User: The target is large ribosomal subunit protein uL24.

Target sequence: MQIRKDDQVEVITGDDKGSPTNRKIAKVLRVLPEKNKIVVEGVNRVWKHLKPSAKNQQGGRLSKEMPIDASNVMLYCPSCKRGVRIGHRFAENGQKQRYCKACSASLGSVGPVKPAHATAAKK

Starting antibody Fv, numbered sequentially along each chain: VH: QVQLQQSGAELVRAGSSVKMSCKASGYTFTNHLINWVKQRPGQGLEWIGYIYPKTDATSYNEKFKGKTTLTVDRSSSTAYMQLRSLTSEDAAVYFCAREGVRRRYAGTLGMDSWGQGTTLTVSS VL: DIQMTQTTSSLSASLGDRVTISCRASQDIGDDLNWYQQKPDGTVKLLIYYASSLYSGVPSRFSGSGSGTDYSLTISNLEHEDIATYFCQQDDELPYTFGGGTKLEIK

Co-folded model of the target and the binder:
Amino acid sequence: MQIRKDDQVEVITGDDKGSPTNRKIAKVLRVLPEKNKIVVEGVNRVWKHLKPSAKNQQGGRLSKEMPIDASNVMLYCPSCKRGVRIGHRFAENGQKQRYCKACSASLGSVGPVKPAHATAAKK
Amino acid sequence: QVQLQQSGAELVRAGSSVKMSCKASGYTFTNHLINWVKQRPGQGLEWIGYIYPKTDATSYNEKFKGKTTLTVDRSSSTAYMQLRSLTSEDAAVYFCAREGVRRRYAGTLGMDSWGQGTTLTVSS
Amino acid sequence: DIQMTQTTSSLSASLGDRVTISCRASQDIGDDLNWYQQKPDGTVKLLIYYASSLYSGVPSRFSGSGSGTDYSLTISNLEHEDIATYFCQQDDELPYTFGGGTKLEIK
Repeated sequence: MQIRKDDQVEVITGDDKGSPTNRKIAKVLRVLPEKNKIVVEGVNRVWKHLKPSAKNQQGGRLSKEMPIDASNVMLYCPSCKRGVRIGHRFAENGQKQRYCKACSASLGSVGPVKPAHATAAKK
Repeated sequence: QVQLQQSGAELVRAGSSVKMSCKASGYTFTNHLINWVKQRPGQGLEWIGYIYPKTDATSYNEKFKGKTTLTVDRSSSTAYMQLRSLTSEDAAVYFCAREGVRRRYAGTLGMDSWGQGTTLTVSS
Repeated sequence: DIQMTQTTSSLSASLGDRVTISCRASQDIGDDLNWYQQKPDGTVKLLIYYASSLYSGVPSRFSGSGSGTDYSLTISNLEHEDIATYFCQQDDELPYTFGGGTKLEIK
């Protein structure tokens, strides 16, 4: 999975989708890689019934963000000011980076350093 | 409507340089990356690199970094590729190709418009 | 670099046939796979992007499928204008790389 905790994403499908003039941009709270799901702030909120207990004597309803498919979002590019499709490239130090396919901006590092790419600076 | 018009065929001496052009029309030039692609007979297609006309940001295939320079002239909506120190291995057809972008969000569509190609022949 | 393999370099078929062209990546490319058509005159056109999305203006007899490392382009109801060489290309990781091409001929 290429999306990480604390990434900004645009919601591109579903009930929480925005519009071209009022896009839904929100932060990733958790990533569930084995299920290809993410939890996004303010997205897919459901109510949970809390029974009274020693910890919470009042009980009641609690709203909570539930997982959505990672395919429902696109990584946010600050330069394009919208969700974008990403590609991958290697920095001079060999670190793998996500980059914006629309404008070439770097969108942060992912994955381990590859030694072969780290030697590109000798050229 | 979208059109990339490339400069004409070139015959150039080994060891020298050549600069070929790719003139864009029918869209906002600064909103799309321009890719360059090499095609030798029997060798298929090789990606050379791209340039983002808005910022001049470039990315090169490592194989071509010492060989090529990509530039743009925003006022004429034209992209350029210079090849230096020409050898027989540089004889090929060279394409420019626009990176497509979806209107709603900046997702790419692949290279959605290609120039007609510029044939480069290298003489010894 | 990601290697893109089209094992069939040449394919012969009849008008009206359904043909399938295969493309394999050396690693999972997450559906970041495009298909291009190069006509005999050298002109190149995008057919399919993101593995299965049909580009605007491309006839619906073209379709793309696959995931992970294995992808296919299918041409239904083959027509004379489909005589071309077909290339797959990955855009998951720089440098972008192309398959070797599959030349389609009508017998």

Advisor: All structures and substitution effects here are inferred from computational predictions, not measured.

User: What does heavy-chain Y52K do? Tyr52, in CDR-H2, rests against target Cys103.

Advisor: It is predicted to be strongly deleterious, so the starting design remains the current lead. The variant has no reliable placement on the target. A flexible, charged lysine is probably a poor replacement for a ring covering a cysteine.

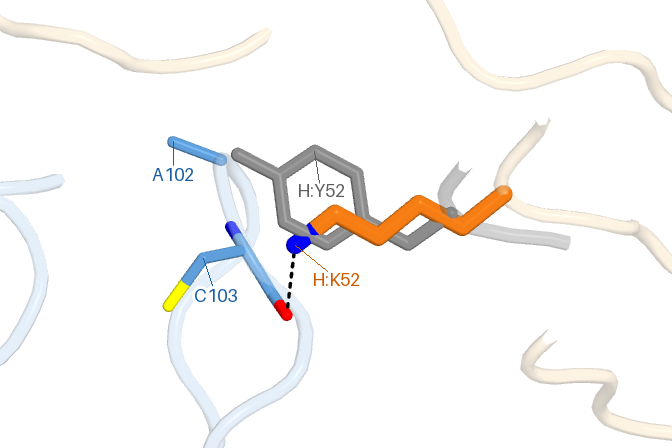
Heavy-chain Y52K near target Ala102 and Cys103, with the old side chain gray, the new one orange and target residues blue. Here and below, any dashes link polar atoms that lie close in one sampled model; the text goes by what most predictions agree on, which may be fewer bonds.

User: What about heavy-chain L33Y and Y105R with light-chain E93V and Y96W? Leu33 grazes target residues 101–104, and Tyr105 lies on target Ile12 and Met74. Glu93 contacts target His88 and Phe90 and pairs with Lys96, while Tyr96 hydrogen-bonds to target Tyr99.

Advisor: Predicted binding is far weaker, and the pose becomes uncertain. Losing the light-chain salt bridge and hydrogen bond could contribute, but no single substitution can be blamed.

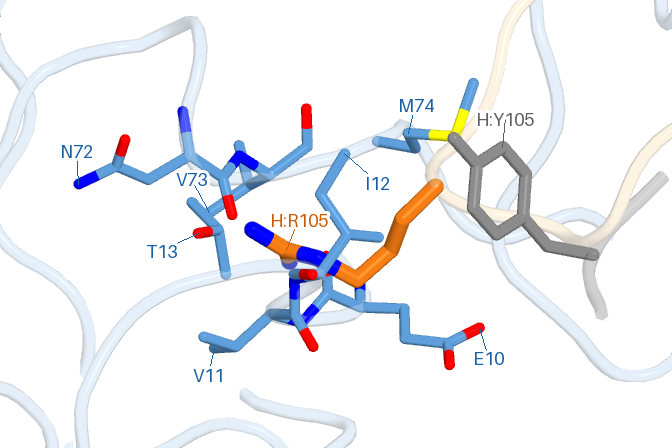
Heavy-chain Y105R, with the designs superposed, near target Glu10, Ile12 and Met74.

User: Take heavy-chain Y52H, R104G and G107P with light-chain Y50R. Tyr52 covers target Cys103. Arg104 contacts target Gly18, Pro20 and Arg23, close to the like-charged Lys17. Gly107 brushes target Arg85, and light-chain Tyr50 leans on it.

Advisor: This set is expected to hurt badly, and no dependable complex emerges. An arginine beside target Arg85 may be repelled, and proline may constrain CDR-H3, though these effects cannot be separated.

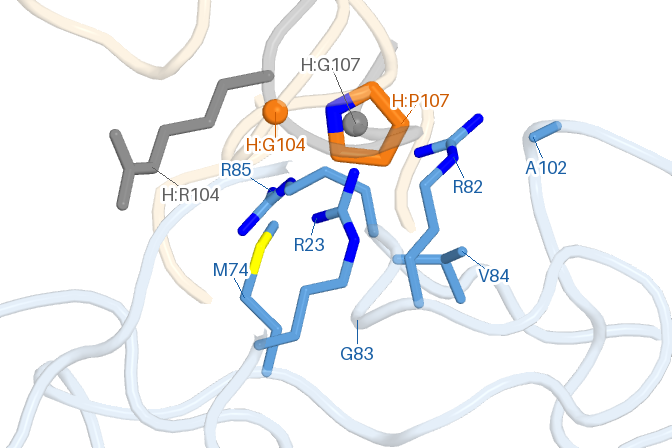
Heavy-chain R104G and G107P near target Arg23, Met74 and Arg85.

User: And heavy-chain Y50V with T108D? Tyr50 sits against target Tyr99 and Ser104, hydrogen-bonding to the serine, and Thr108 touches target Lys101.

Advisor: The predicted effect is strongly negative, with no trustworthy pose. Valine lacks tyrosine's reach and hydroxyl. Aspartate might seem suited to a lysine, but light-chain Asp32 and Asp91 already pair with that one, so another acid could crowd them.

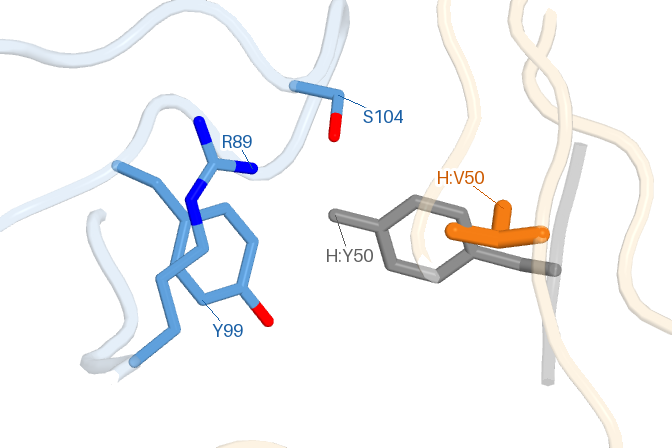
Heavy-chain Y50V near target Arg89, Tyr99 and Ser104.

User: How does heavy-chain A106G fare? Ala106, in CDR-H3, nestles against target Cys80, Arg82 and Val84, with a backbone hydrogen bond to Gly83.

Advisor: It is predicted to boost binding, and this variant becomes the current lead. Gly106 only skims target Met74, Arg82 and Arg85, so added contact at this position does not explain the gain. Glycine's flexibility may let the loop settle differently.

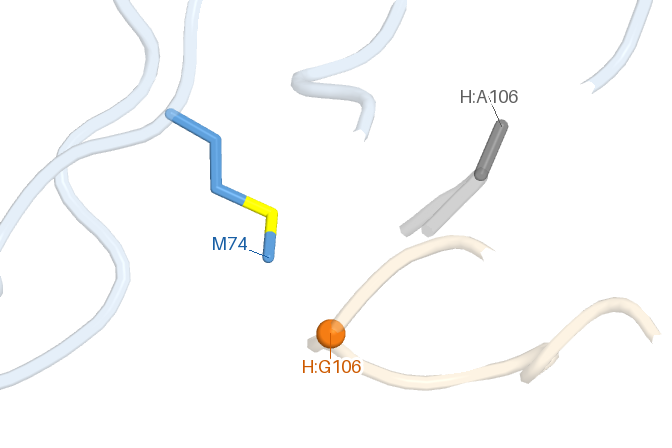
Heavy-chain A106G, with the designs superposed, near target Met74.

User: What happens with light-chain E93P and Y96L, both in CDR-L3? Glu93 lies along target His88 and Phe90 and forms a salt bridge with Lys96, and Tyr96 bonds to target Tyr99.

Advisor: The pair is predicted to diminish binding sharply, leaving the docking unresolved. Neither new side chain can make those polar interactions, and proline may also distort a loop whose backbone binds the target.

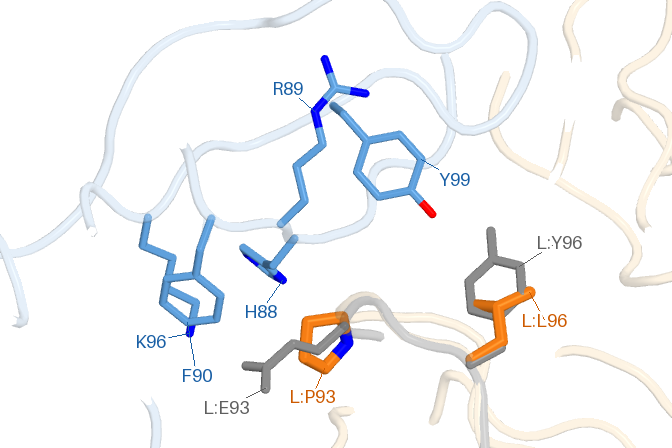
Light-chain E93P and Y96L, with the designs superposed, near target His88, Phe90, Lys96 and Tyr99.

User: Consider heavy-chain Y50F, Y52W and R102K with light-chain D32G. Tyr50 meets target Tyr99 and Ser104, Tyr52 meets target Cys103, and the Arg102 backbone bonds to target Arg82. Asp32 forms salt bridges with target Arg85 and Lys101.

Advisor: Predicted binding is much weaker, and the model cannot place the antibody with confidence. The heavy-chain changes are fairly conservative, although Phe50 lacks the hydroxyl that bonded to target Ser104. Removing Asp32's charge is a plausible cause, but it is not isolated.

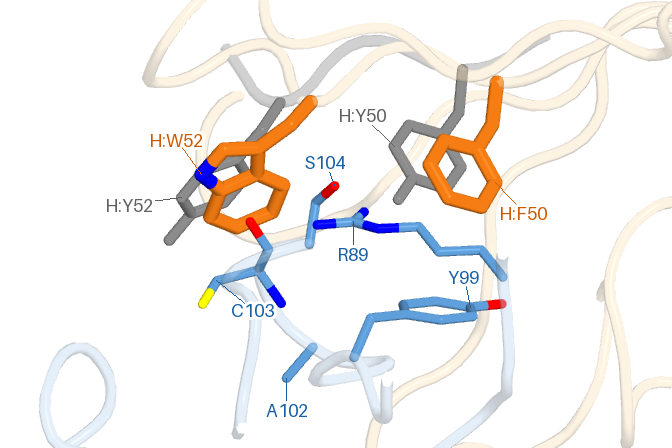
Heavy-chain Y50F and Y52W near target Tyr99, Cys103 and Ser104.

User: What about light-chain E93R alone, at the glutamate that touches target His88 and Phe90 and pairs with Lys96?

Advisor: It is predicted to be highly deleterious, with no settled pose. Reversing the charge probably turns attraction to target Lys96 into repulsion. That fits the earlier valine and proline variants, which also lacked this acid.

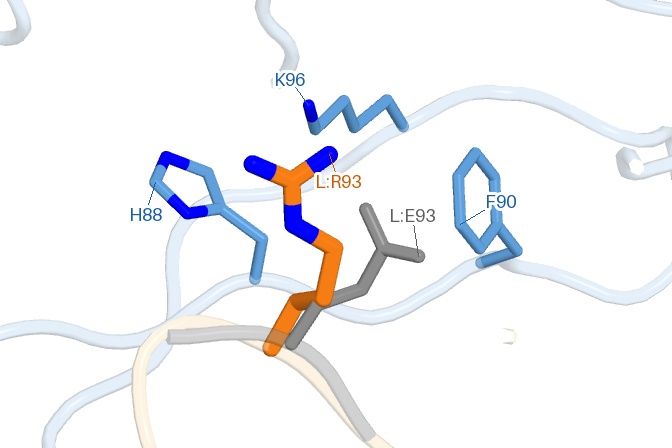
Light-chain E93R, with the designs superposed, near target His88, Phe90 and Lys96.

User: How do heavy-chain R104Y and G107F do? In the current lead, Arg104 bonds through its backbone to target Arg82, and Gly107 lightly touches target Met74 and Arg85.

Advisor: The predicted effect is positive, and both carry forward into the current lead. Tyr104 lies against target Ser19, Pro20 and Arg23, with hydrogen bonds to the Ser19 backbone and, from its own backbone, to Arg23. Phe107 rests on target Met74 and Arg85. The rings probably cover more surface, and removing a positive charge may suit this basic target, but the credit cannot be divided.

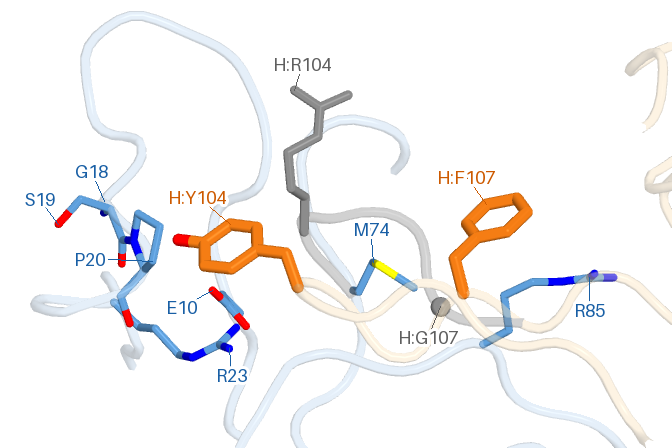
Heavy-chain R104Y and G107F near target Ser19, Pro20, Arg23, Met74 and Arg85.

User: Suppose heavy-chain Y104I is paired with light-chain D92T. Tyr104 has the contacts just described, and Asp92 hydrogen-bonds to target His88 through both backbone and side chain.

Advisor: That is expected to hurt considerably, and no credible arrangement is found. Isoleucine cannot supply tyrosine's side-chain hydrogen bond, and threonine may disturb the bonding to target His88. Either could be responsible.

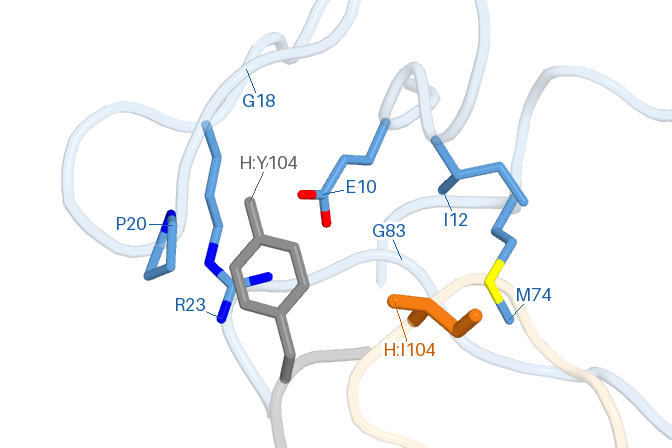
Heavy-chain Y104I, with the designs superposed, near target Gly18, Pro20 and Arg23.

User: What of heavy-chain D56G, R102G, R103G and Y105R? Asp56 has no lasting target contact, and the backbones of Arg102 and Arg103 bond to target Arg82. Tyr105 lies on target Glu10, Ile12 and Met74 and bonds to the Ile12 backbone.

Advisor: Predicted binding is stronger, so all four enter the current lead. Arg105 forms a salt bridge with target Glu10, touches Ile12 and bonds to the Gly18 backbone, though it sits near the like-charged Arg23. The new glycines make no stable contacts.

Heavy-chain Phe107 now reaches target Ile12. The heavy-chain Gly106 backbone trades bonds to target Gly83 and Arg85 for one to Arg82, and heavy-chain Tyr104 loses its bond to target Arg23.

The loop may benefit from shedding unpaired positive charges while placing one beside an acid, though no substitution is isolated. Y105R also appeared in a much poorer variant, so its context probably matters.

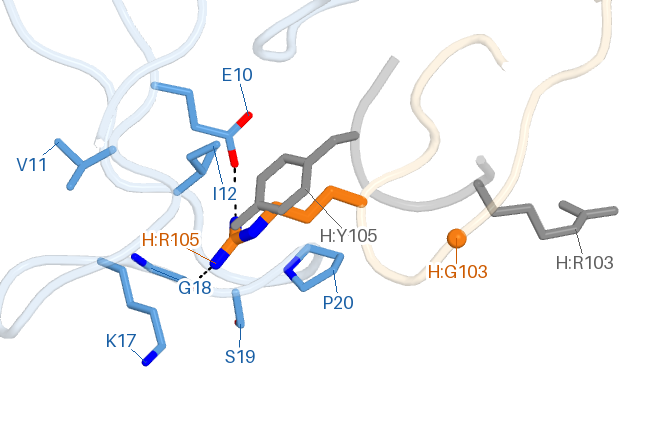
Heavy-chain Y105R and R103G near target Glu10, Ile12 and Gly18.

User: What if heavy-chain Y104I comes with light-chain L94I? Tyr104 now just rests on target Pro20. Leu94 contacts target Arg89 and Tyr99 and shares a backbone hydrogen bond with His88.

Advisor: The pair is predicted to be neutral, and the current lead stands. Both isoleucines keep those contacts, so another hydrophobic side chain seems sufficient. This casts suspicion on light-chain D92T in the earlier pairing, although Tyr104 had more contacts to lose then.

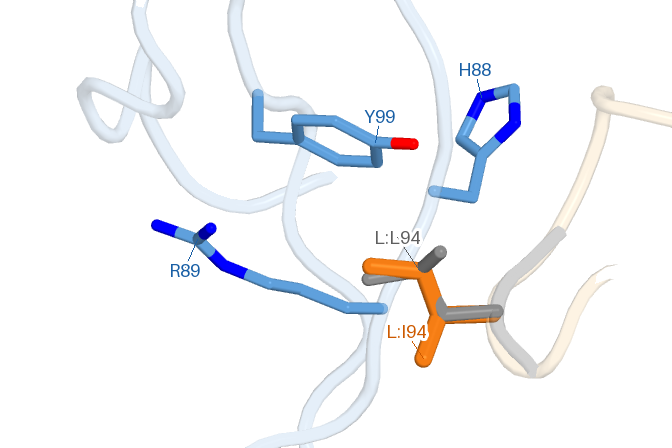
Light-chain L94I near target His88, Arg89 and Tyr99.

User: Does light-chain S53K matter? Ser53, in CDR-L2, has no consistent contact with the target.

Advisor: Predicted binding is essentially unchanged, and the substitution is not kept. Lysine makes no persistent contact either, so its charge is probably too distant to matter.

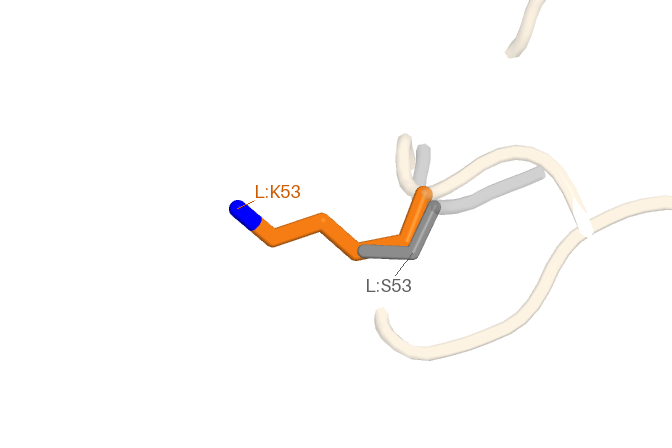
Light-chain S53K, with no target residue close enough to show.

User: And heavy-chain D112A? Asp112 belongs to CDR-H3 but does not regularly touch the target.

Advisor: It is expected to make little difference, so the current lead keeps Asp112. Alanine also stays clear of the target, suggesting that this acid contributes little to the interface.

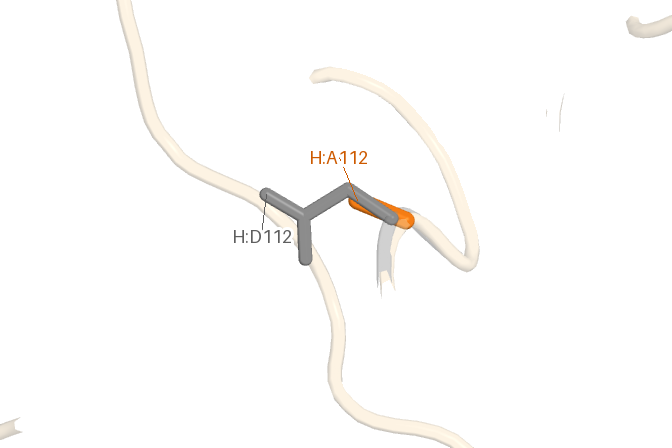
Heavy-chain D112A, with no target residue near enough to draw.

User: How about heavy-chain Y50A, T108I and L109P with light-chain D91E? Tyr50 contacts target Tyr99 and Ser104. Thr108 touches target Lys101 and Ala102, its backbone bonding to Arg85, which Leu109 grazes. Asp91 forms salt bridges with target Arg85 and Lys101, and also contacts Lys101 through packing and a backbone bond.

Advisor: The predicted effect is strongly negative. The pose shifts, and none of the new heavy-chain residues holds a contact. Glu91 keeps its salt bridge and backbone bond to target Lys101 but loses Arg85, while heavy-chain Arg105 comes away from target Glu10, Ile12 and Gly18. Several supports disappear together, so the cause may be shared.

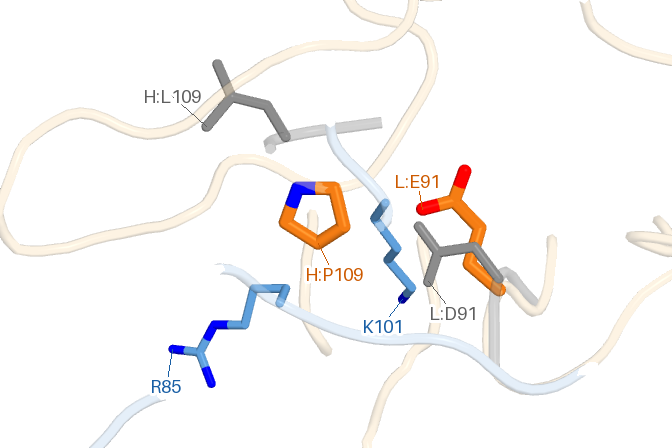
Light-chain D91E and heavy-chain L109P near target Arg85 and Lys101.

User: What does light-chain D91E do alongside light-chain Y49G? Asp91 bridges target Arg85 and Lys101, while Tyr49, in the framework, makes no sustained target contact.

Advisor: This variant is predicted to diminish binding greatly. Again the pose moves, and Glu91 pairs with target Lys101 but not Arg85. Heavy-chain Arg105 loses target Glu10 and Gly18 and swaps Arg23 for Lys17 as its like-charged neighbor. New contacts from heavy-chain Tyr50 to target Arg89 and heavy-chain Val101 to target Ala102 do not compensate.

Both D91E variants suggest that glutamate is too long to engage both basic residues, though losing Tyr49 could also unsettle nearby loops.

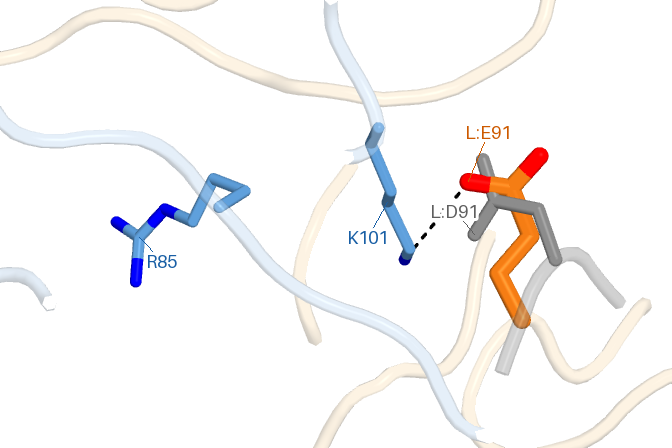
Light-chain D91E near target Arg85 and Lys101.

User: Which design is best overall, and what does this target want?

Advisor: The best carries heavy-chain D56G, R102G, R103G, R104Y, Y105R, A106G and G107F, with the light chain unchanged. Its predicted binding is far stronger than the starting design's, and its interface is modelled with confidence.

Final sequence: VH: QVQLQQSGAELVRAGSSVKMSCKASGYTFTNHLINWVKQRPGQGLEWIGYIYPKTGATSYNEKFKGKTTLTVDRSSSTAYMQLRSLTSEDAAVYFCAREGVGGYRGFTLGMDSWGQGTTLTVSS VL: DIQMTQTTSSLSASLGDRVTISCRASQDIGDDLNWYQQKPDGTVKLLIYYASSLYSGVPSRFSGSGSGTDYSLTISNLEHEDIATYFCQQDDELPYTFGGGTKLEIK

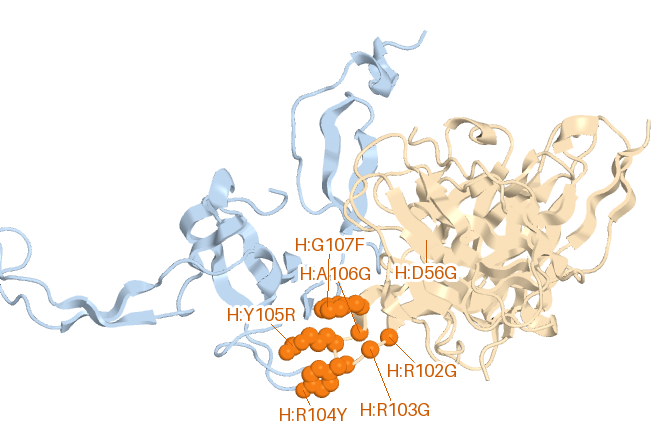
The final complex, with the target pale blue, the binder pale orange and side chains that differ from the start as orange spheres.

The predictions favor light-chain acids facing the target's basic residues: Asp32 and Asp91 at Arg85 and Lys101, Asp92 at His88, and Glu93 at Lys96. Light-chain Tyr50 rests on target Arg85, Tyr96 bonds to target Tyr99, and position 94 accepts leucine or isoleucine.

On the heavy chain, they favor keeping Tyr50 against target Tyr99 and Ser104, Tyr52 on target Cys103, and Leu33 and Thr108 beside target Ala102. The preferred CDR-H3 has glycines at 102, 103 and 106, tyrosine or isoleucine at 104 on target Pro20, Arg105 paired with target Glu10, and Phe107 across target Ile12, Met74 and Arg85. Of the gains, only A106G is seen in isolation.

The clearest things to avoid are lysine at heavy-chain 52 and arginine at light-chain 93. Variants that lengthen light-chain Asp91, remove the other interface acids or replace heavy-chain Tyr50 also have much weaker predicted binding, though always in combination with other substitutions.